# Shaping a nanobody against a tRNA-binding domain

The target is the tRNA-binding domain of the phenylalanine--tRNA ligase beta subunit from Mesomycoplasma hyopneumoniae.

Target sequence: LNEISGIKFGQILEIRKNPEADNLWICKVQFADKIREIQTTAKNVIENKQVLAFIPGSKSGNTTFLAKKLRGHISEGMLISAAELGFNKHLLNSELDQGVLVFDPIFDLESNPLK

Starting nanobody, numbered sequentially along its chain: DVQLVESGGGLVQPGGSLRLSCAASGFTISSYSMGWFRQAPGKEREFIGAIIWFSGFAYYAVSEKGRFTISRDNSKNTLYLQMNSLRPEDTAVYYCAAGPGVIGLFLPGDYDYWGQGTLVTVSS

Here is the predicted structure of the unmutated complex.
Amino acid sequence: LNEISGIKFGQILEIRKNPEADNLWICKVQFADKIREIQTTAKNVIENKQVLAFIPGSKSGNTTFLAKKLRGHISEGMLISAAELGFNKHLLNSELDQGVLVFDPIFDLESNPLK
Amino acid sequence: DVQLVESGGGLVQPGGSLRLSCAASGFTISSYSMGWFRQAPGKEREFIGAIIWFSGFAYYAVSEKGRFTISRDNSKNTLYLQMNSLRPEDTAVYYCAAGPGVIGLFLPGDYDYWGQGTLVTVSS
């Protein structure tokens, strides 16, 4: 598994459909430092819930995350599922298989999810 | 002009191994998440596994139980599927696919581009 760093808690403020894609949602996500728009195919994103995300500068092994245009809109991060954190990689067809990690909004957005 | 071309299929005995290749042209594979699917006659297309462009992390369907490994060689712009301990029920046409690289890459609708497929037959 690749070593991961630089992931952050975010809180979903708003969700809208990407009009140029069938399966992409654009999430407006509040982080400690700013709001980012992050696209996902996950079906379980909900306004006011918290998520974990890679953001620009996050690392996995030798790769650094950079914002990327997806279907006509910038995506400034990538929402994280249990699989990306190394949990049960062979359970994609289970209760985790179509979603990202979603939390009630109890976390301080400045806290480090990896500590 | 995006194109994905699978190769390496063929006839193999049960218990054998086979490595499939998916050569990509018209795009750089490190910029896309890539997946493998298969379709046996009379069945729906089945997710095998995927690799995320950014993290390089691979997911696999529970059904393969660690027999398959996805890797990529960015210098050859090629995705691989290493299949071990093959069984007759692995007989299918195998497809590679490329998509935008967000979460939830286990459905065919998550992918924009598809290869034409390569047939794997596992029989005694």

Every structure and every verdict on binding here comes from prediction, and none has been measured.

## Round 1: F57Y

What does F57Y, which adds a hydroxyl to a ring in the binder's CDR2, do?

Prediction: The ranking is essentially unchanged. Neither version settles into a reliable pose, so the hydroxyl has no identifiable partner. The starting sequence remains the working design.

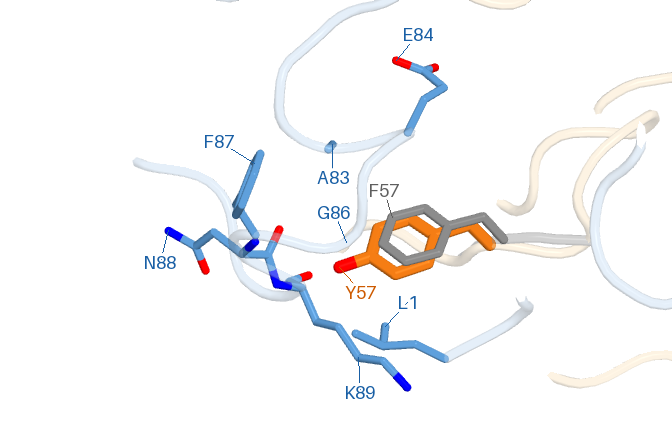
F57Y near target L1, A83 and E84, with the old side chain gray, the new one orange and target residues blue. These views use one predicted model apiece and draw its polar contacts as dashes; only those that persist from model to model count as bonds in the text.

## Round 2: L107Y

How does the binder fare with L107Y, a larger, aromatic side chain in CDR3?

Prediction: It probably ranks lower. Its placement on the target is still uncertain, so no contact explains the result, and L107 stays.

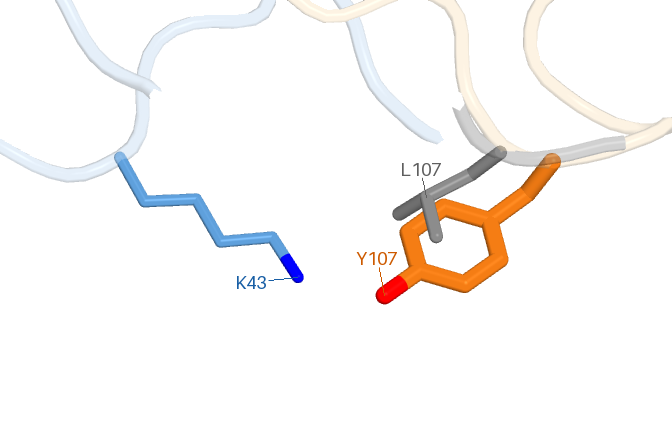
L107Y shown with target K43.

## Round 3: P100E/I103D

What happens when P100E/I103D turns two nonpolar CDR3 residues into acids?

Prediction: The modelled interface improves, and a credible pose appears. Binder E100 lies against target L70, while binder D103 rests on target T40 and hydrogen bonds to T40 and T41, including the T41 backbone.

A carboxylate plausibly suits this patch, where threonine hydroxyls and a backbone amide can donate hydrogen bonds. Removing proline may also free the loop, but the replacements arrive together and neither earns the credit alone. Both enter the working design.

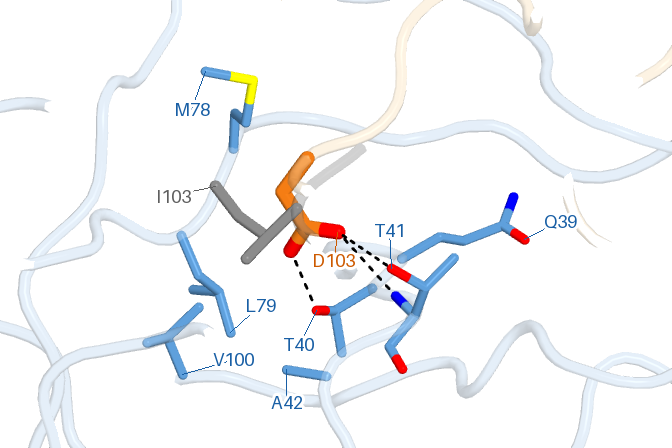
I103D among target T40, T41 and L79.

## Round 4: L105K

What follows from L105K, which puts a positive charge in CDR3?

Prediction: This is expected to be a weaker binder. Binder L105 sits against target T41, and with lysine the pose becomes unreliable. A charged group may be costly where leucine offers a nonpolar surface, so L105 is kept.

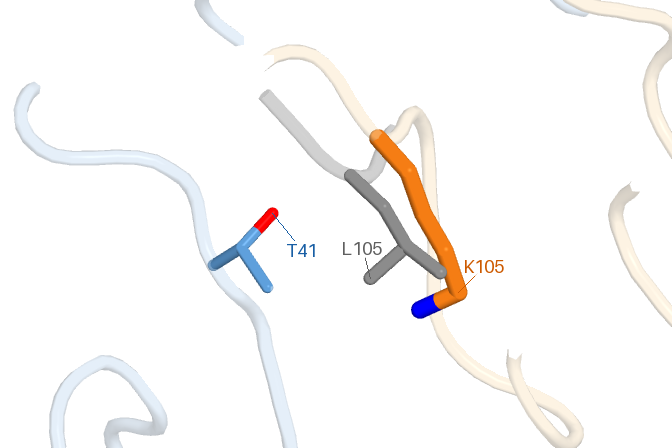
L105K beside target T41.

## Round 5: Y59V/D103T

Where does Y59V/D103T rank, with a smaller side chain in CDR2 and a neutral one in CDR3?

Prediction: It ranks lower. In the working design, Y59 leans on target A83 and L91, and D103 hydrogen bonds to target T40 and T41. The variant has no dependable pose. Valine lacks the ring's reach and threonine lacks the carboxylate, so either could be responsible. Neither is adopted.

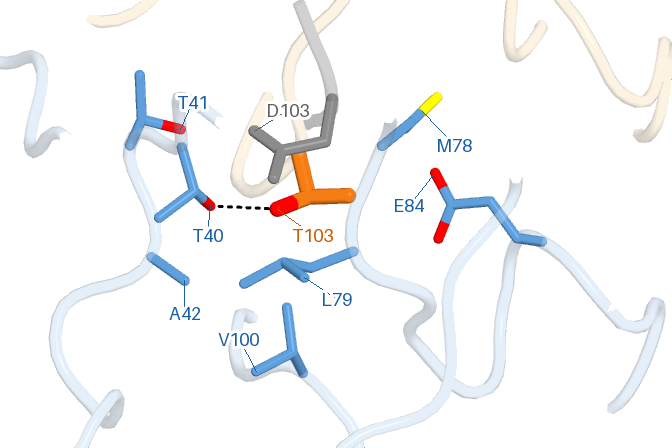
D103T with target T40, T41 and L79.

## Round 6: D110H

Does it matter if D110H exchanges a CDR3 acid for histidine?

Prediction: The design holds level. Binder D110 only grazes target N23 and T41, whereas H110 settles against T41 and the pose shifts. Binder V102 gains packing with target T40 as binder D103 loses it, among other exchanges that seem to cancel. D110 stays.

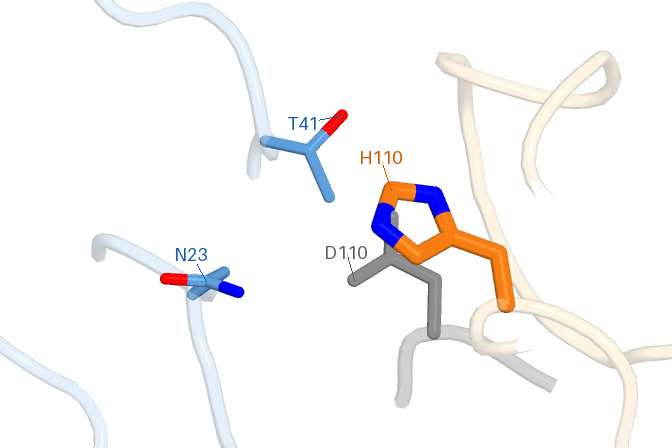
D110H near target N23 and T41.

## Round 7: E100Q/G101Y

What comes of E100Q/G101Y, which removes a charge and adds a ring next door in CDR3?

Prediction: The pair is computed to be unfavorable. Binder E100 lies on target L70, and binder G101 skims target K68 and L70; afterward, the binder cannot be placed with confidence. Tyrosine may crowd the loop, or the acid may be missed. Both replacements are dropped.

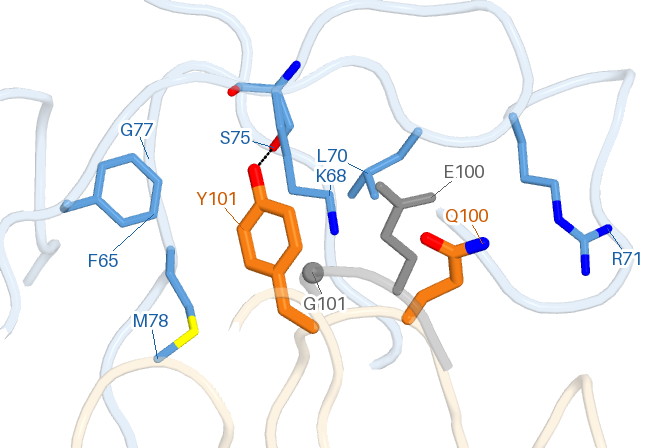
E100Q/G101Y with target K68, L70 and R71.

## Round 8: F54I

How does CDR2 respond to F54I, a branched aliphatic side chain in place of a ring?

Prediction: There is no clear change in rank. Binder F54 nestles among target F54, S60, T63, T64, F65 and M78. Isoleucine keeps target F54, T63, F65 and M78, and its backbone hydrogen bonds to S60. Binder Y59 also gains hydrogen bonds to the target backbone at A83 and E84, which may offset the reduced packing. The working design retains phenylalanine.

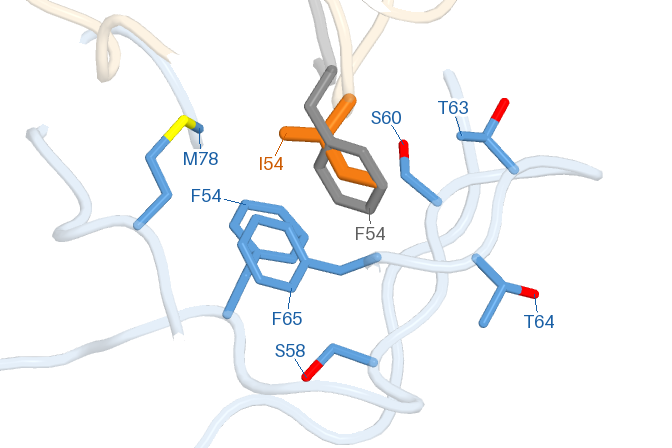
Binder F54I among target F54, T63, F65 and M78.

## Round 9: D110T

What is the effect of D110T, a small, neutral replacement in CDR3?

Prediction: A predicted loss. Binder D110 makes only glancing contact with target N23 and T41, yet threonine leaves the pose uncertain. The contacts do not explain this, and losing the charge is an insufficient reason because histidine is tolerated. D110 remains.

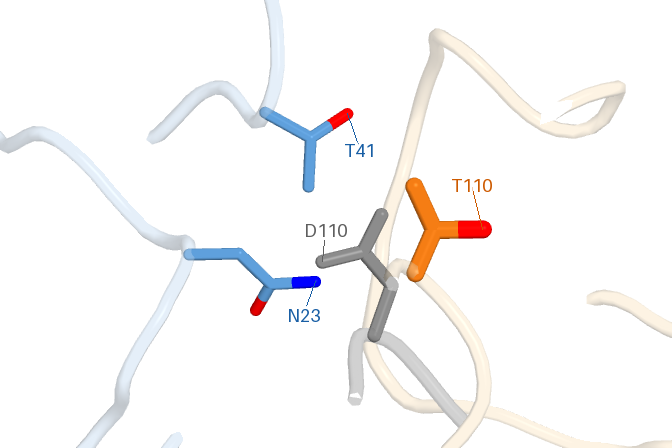
D110T near target N23 and T41.

## Round 10: F54I/E100R

What if F54I/E100R combines the CDR2 isoleucine with a charge reversal in CDR3?

Prediction: The variant ranks about the same, in a different pose. Binder I54 leaves the patch around target F65 and M78 to meet L70 and make a backbone hydrogen bond to K68. Binder R100, replacing the glutamate that lies on target L70, sits near the like charge of target R71. Similar ranks can thus hide different interfaces. The pair is not carried forward.

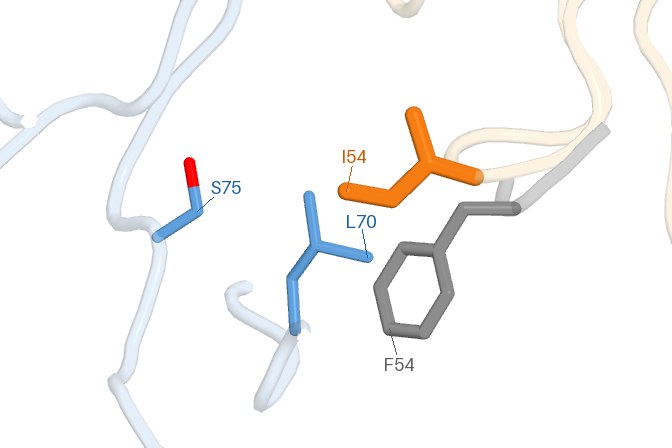
F54I near target L70 and S75, with the old binder laid onto the new pose.

## Round 11: F54L

How does F54L, bringing an isomer of isoleucine to CDR2, compare with the working design?

Prediction: The modelled interface deteriorates. Phenylalanine's seat around target F54, F65 and M78 gives way to an unreliable pose. Since isoleucine is tolerated, shape appears to matter as well as hydrophobicity. Binder F54 stays.

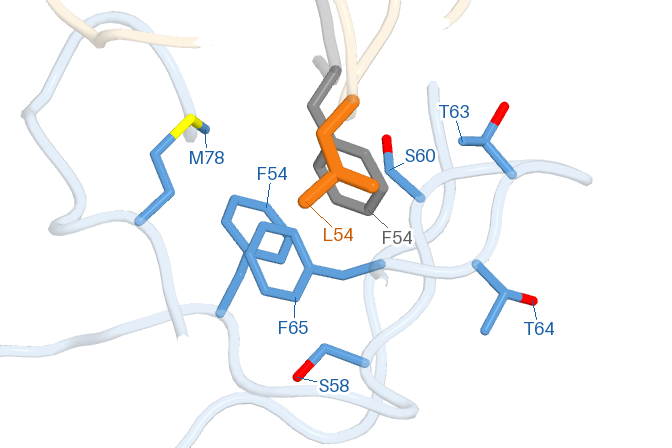
Binder F54L among target F54, T63, F65 and M78.

## Round 12: Y111M

What does Y111M do by trading a CDR3 ring for flexible methionine?

Prediction: A large predicted gain. Neither residue touches the target consistently, so direct contact cannot account for it. Elsewhere, the binder's G101 backbone gains a hydrogen bond to target K68, and binder V102 and L107 meet target T40 and D97, respectively. Some packing disappears, including binder I52 against target M78.

Methionine may let CDR3 settle differently, an indirect effect on the residues that face the target. Y111M joins the working design.

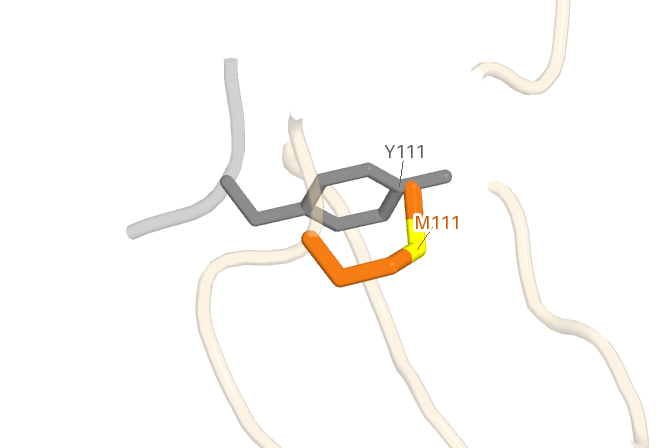
Y111M, with no target residue close enough to be drawn.

## Round 13: G101Q

What happens when G101Q gives this CDR3 glycine a long polar side chain?

Prediction: The design ranks far lower. Glycine's backbone hydrogen bond to target K68 is gone, and glutamine merely brushes target K68, L70 and M78. Binder W53 also loses target K68, and binder F54 loses target M78. The loop may need glycine's small size or backbone freedom to approach so closely. G101 is retained.

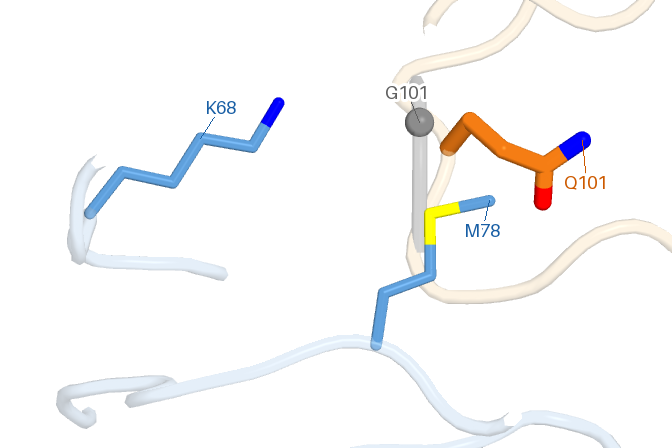
G101Q beside target K68 and M78.

## Round 14: A58E

Does an extra acid in CDR2, from A58E, change the picture?

Prediction: It is computed to be about neutral. Alanine and glutamate alike scarcely reach target K89, so a nearby opposite charge does not guarantee a salt bridge. Binder S30 and S31 gain contacts with target K68, while binder F54 loses target K59 and M78. The working design keeps A58.

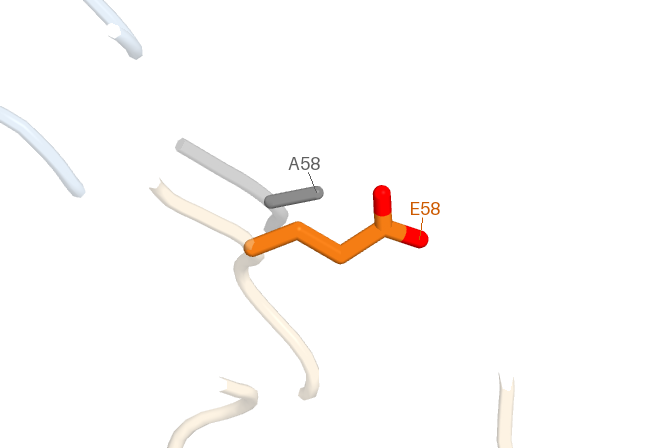
A58E, with no target residue near enough to show.

## Round 15: L107H

How does L107H, placing a small polar ring in CDR3, turn out?

Prediction: It ranks slightly higher. Leucine rests against target D97, whereas histidine lies on target T41 and hydrogen bonds to it. Binder D112 loses its salt bridge with target R71, which may limit the benefit. Histidine's size and bonding geometry could suit this spot, though tyrosine's probable loss in a different background makes an imperfect comparison. L107H is carried forward.

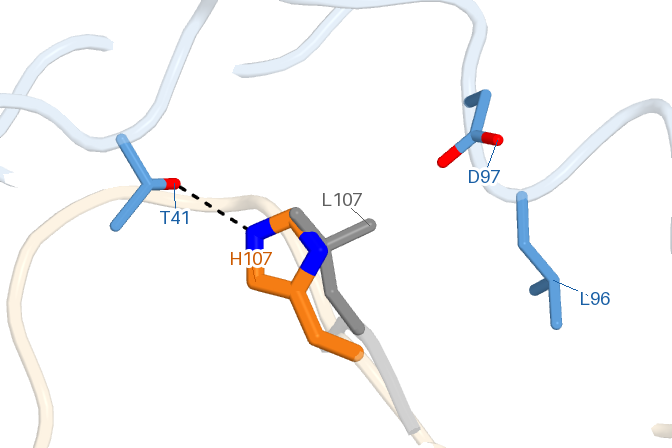
L107H with target T41, L96 and D97.

## Round 16: D103L

What results from D103L, a CDR3 replacement of similar shape but without charge?

Prediction: This is expected to be a much weaker binder. Leucine touches target L24 and T41, but its side chain cannot reproduce aspartate's hydrogen bonds to target T40 and T41. With position 103 now changed alone, the result suggests that this polar patch needs hydrogen bond acceptors. Binder D103 stays.

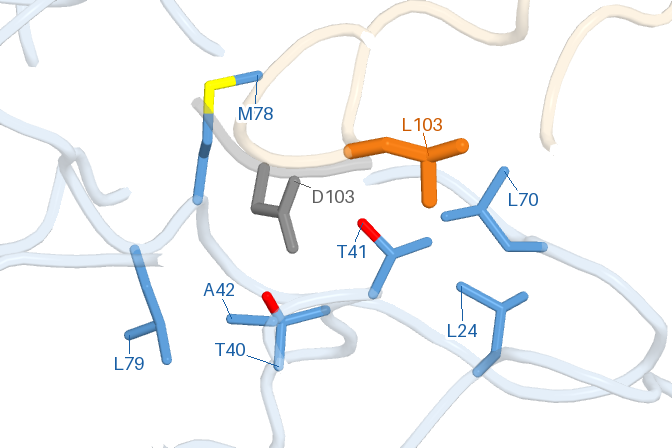
D103L among target L24, T40 and T41.

## Round 17: S31D

What does a negative charge in CDR1, through S31D, bring?

Prediction: Neither a predicted gain nor a loss. The binder's S31 backbone hydrogen bonds to target K68, while aspartate makes only marginal contact with that lysine. New packing of binder F57 against target G86 and K89 may compensate. S31 is kept.

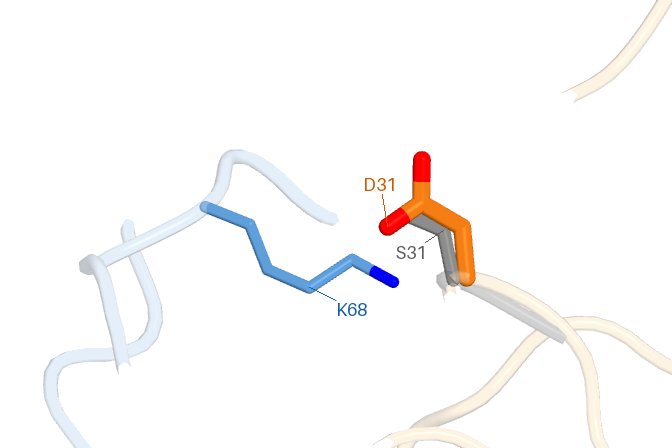
S31D beside target K68.

## Round 18: V102Q

How does CDR3 take V102Q, a longer and more polar side chain?

Prediction: The modelled interface deteriorates sharply. Valine fits among target L24, Q39, T40, T41 and L70, whereas glutamine only skirts target T41, R71 and M78. Binder S55 also loses its contacts with target F54 and S60. A compact nonpolar group appears to suit this leucine-flanked site, and V102 remains.

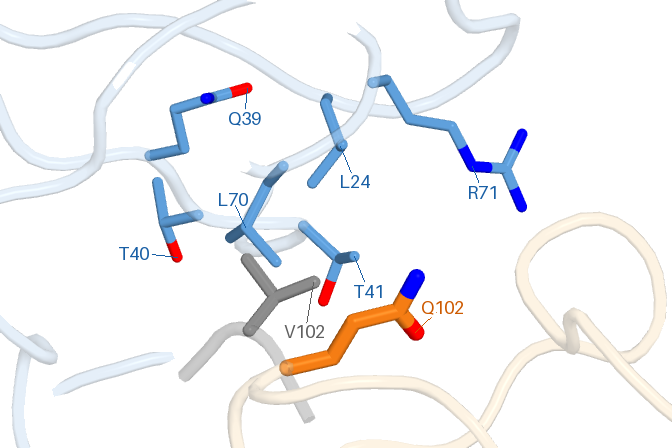
V102Q with target L24, Q39, T40, T41 and L70.

## Round 19: G104V

What is the consequence of G104V, which adds a branched side chain to CDR3?

Prediction: The replacement is computed to be unfavorable. Glycine's backbone hydrogen bonds to the backbone of target L79 and to target S81. Valine instead presses against target A42, G99 and V100, and that packing apparently fails to repay the lost bonds. G104 stays.

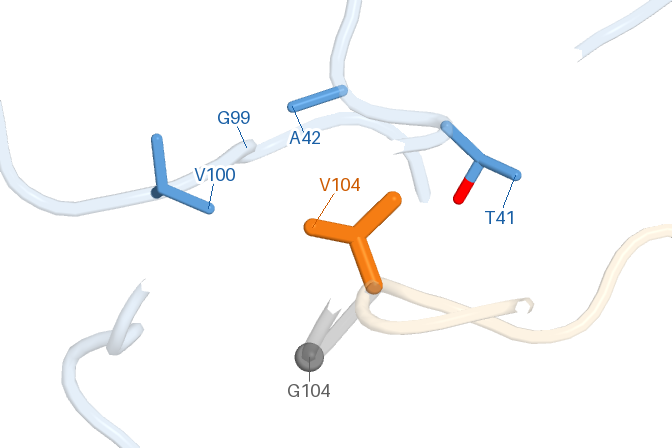
G104V near target T41, A42, G99 and V100, with the old binder laid onto the new pose.

## What this target wants from a binder

The best design overall carries P100E/I103D/L107H/Y111M, ranks far higher than the start and has a confidently predicted interface.

Final sequence: DVQLVESGGGLVQPGGSLRLSCAASGFTISSYSMGWFRQAPGKEREFIGAIIWFSGFAYYAVSEKGRFTISRDNSKNTLYLQMNSLRPEDTAVYYCAAGEGVDGLFHPGDMDYWGQGTLVTVSS

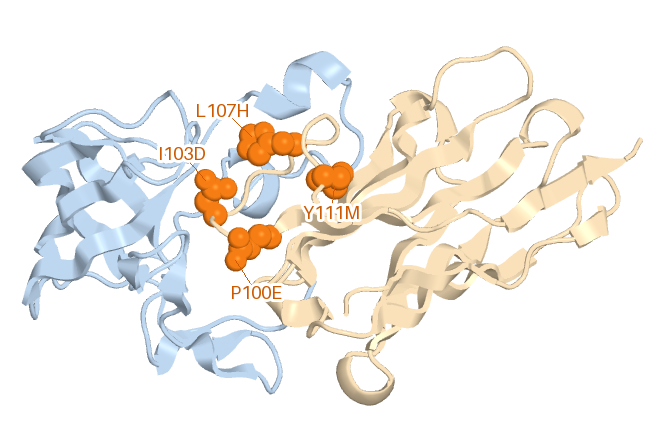
The final complex, with the target pale blue, the binder pale orange and side chains that differ from the start as orange spheres.

The predictions favor a CDR3 that brings its backbone close to the target. That means glycine at binder 101 and 104, compact nonpolar valine at 102, and aspartate at 103 facing target T40 and T41. Binder L105 covers target A42, G99 and V100, and histidine at binder 107 adds a slight advantage. Binder E100 forms a salt bridge with target R71, although its contribution is never isolated. At binder 111, methionine is strongly favored over tyrosine despite having no steady target contact.

In CDR2, the predictions favor phenylalanine or isoleucine at 54 for the hydrophobic patch of target F54, F65 and M78. Binder W53, F57 and Y59 add aromatic packing, and S55 adds hydrogen bonds. Framework residues Y60 and V62, never varied here, pair their backbones with the target loop spanning K89 to L91.

The binder replacements to avoid, by these predictions, are bulk at 101 or 104, glutamine at 102, leucine at 54 or 103, lysine at 105 and threonine at 110. Acids at 31 or 58 bring no predicted gain, even with target lysines nearby.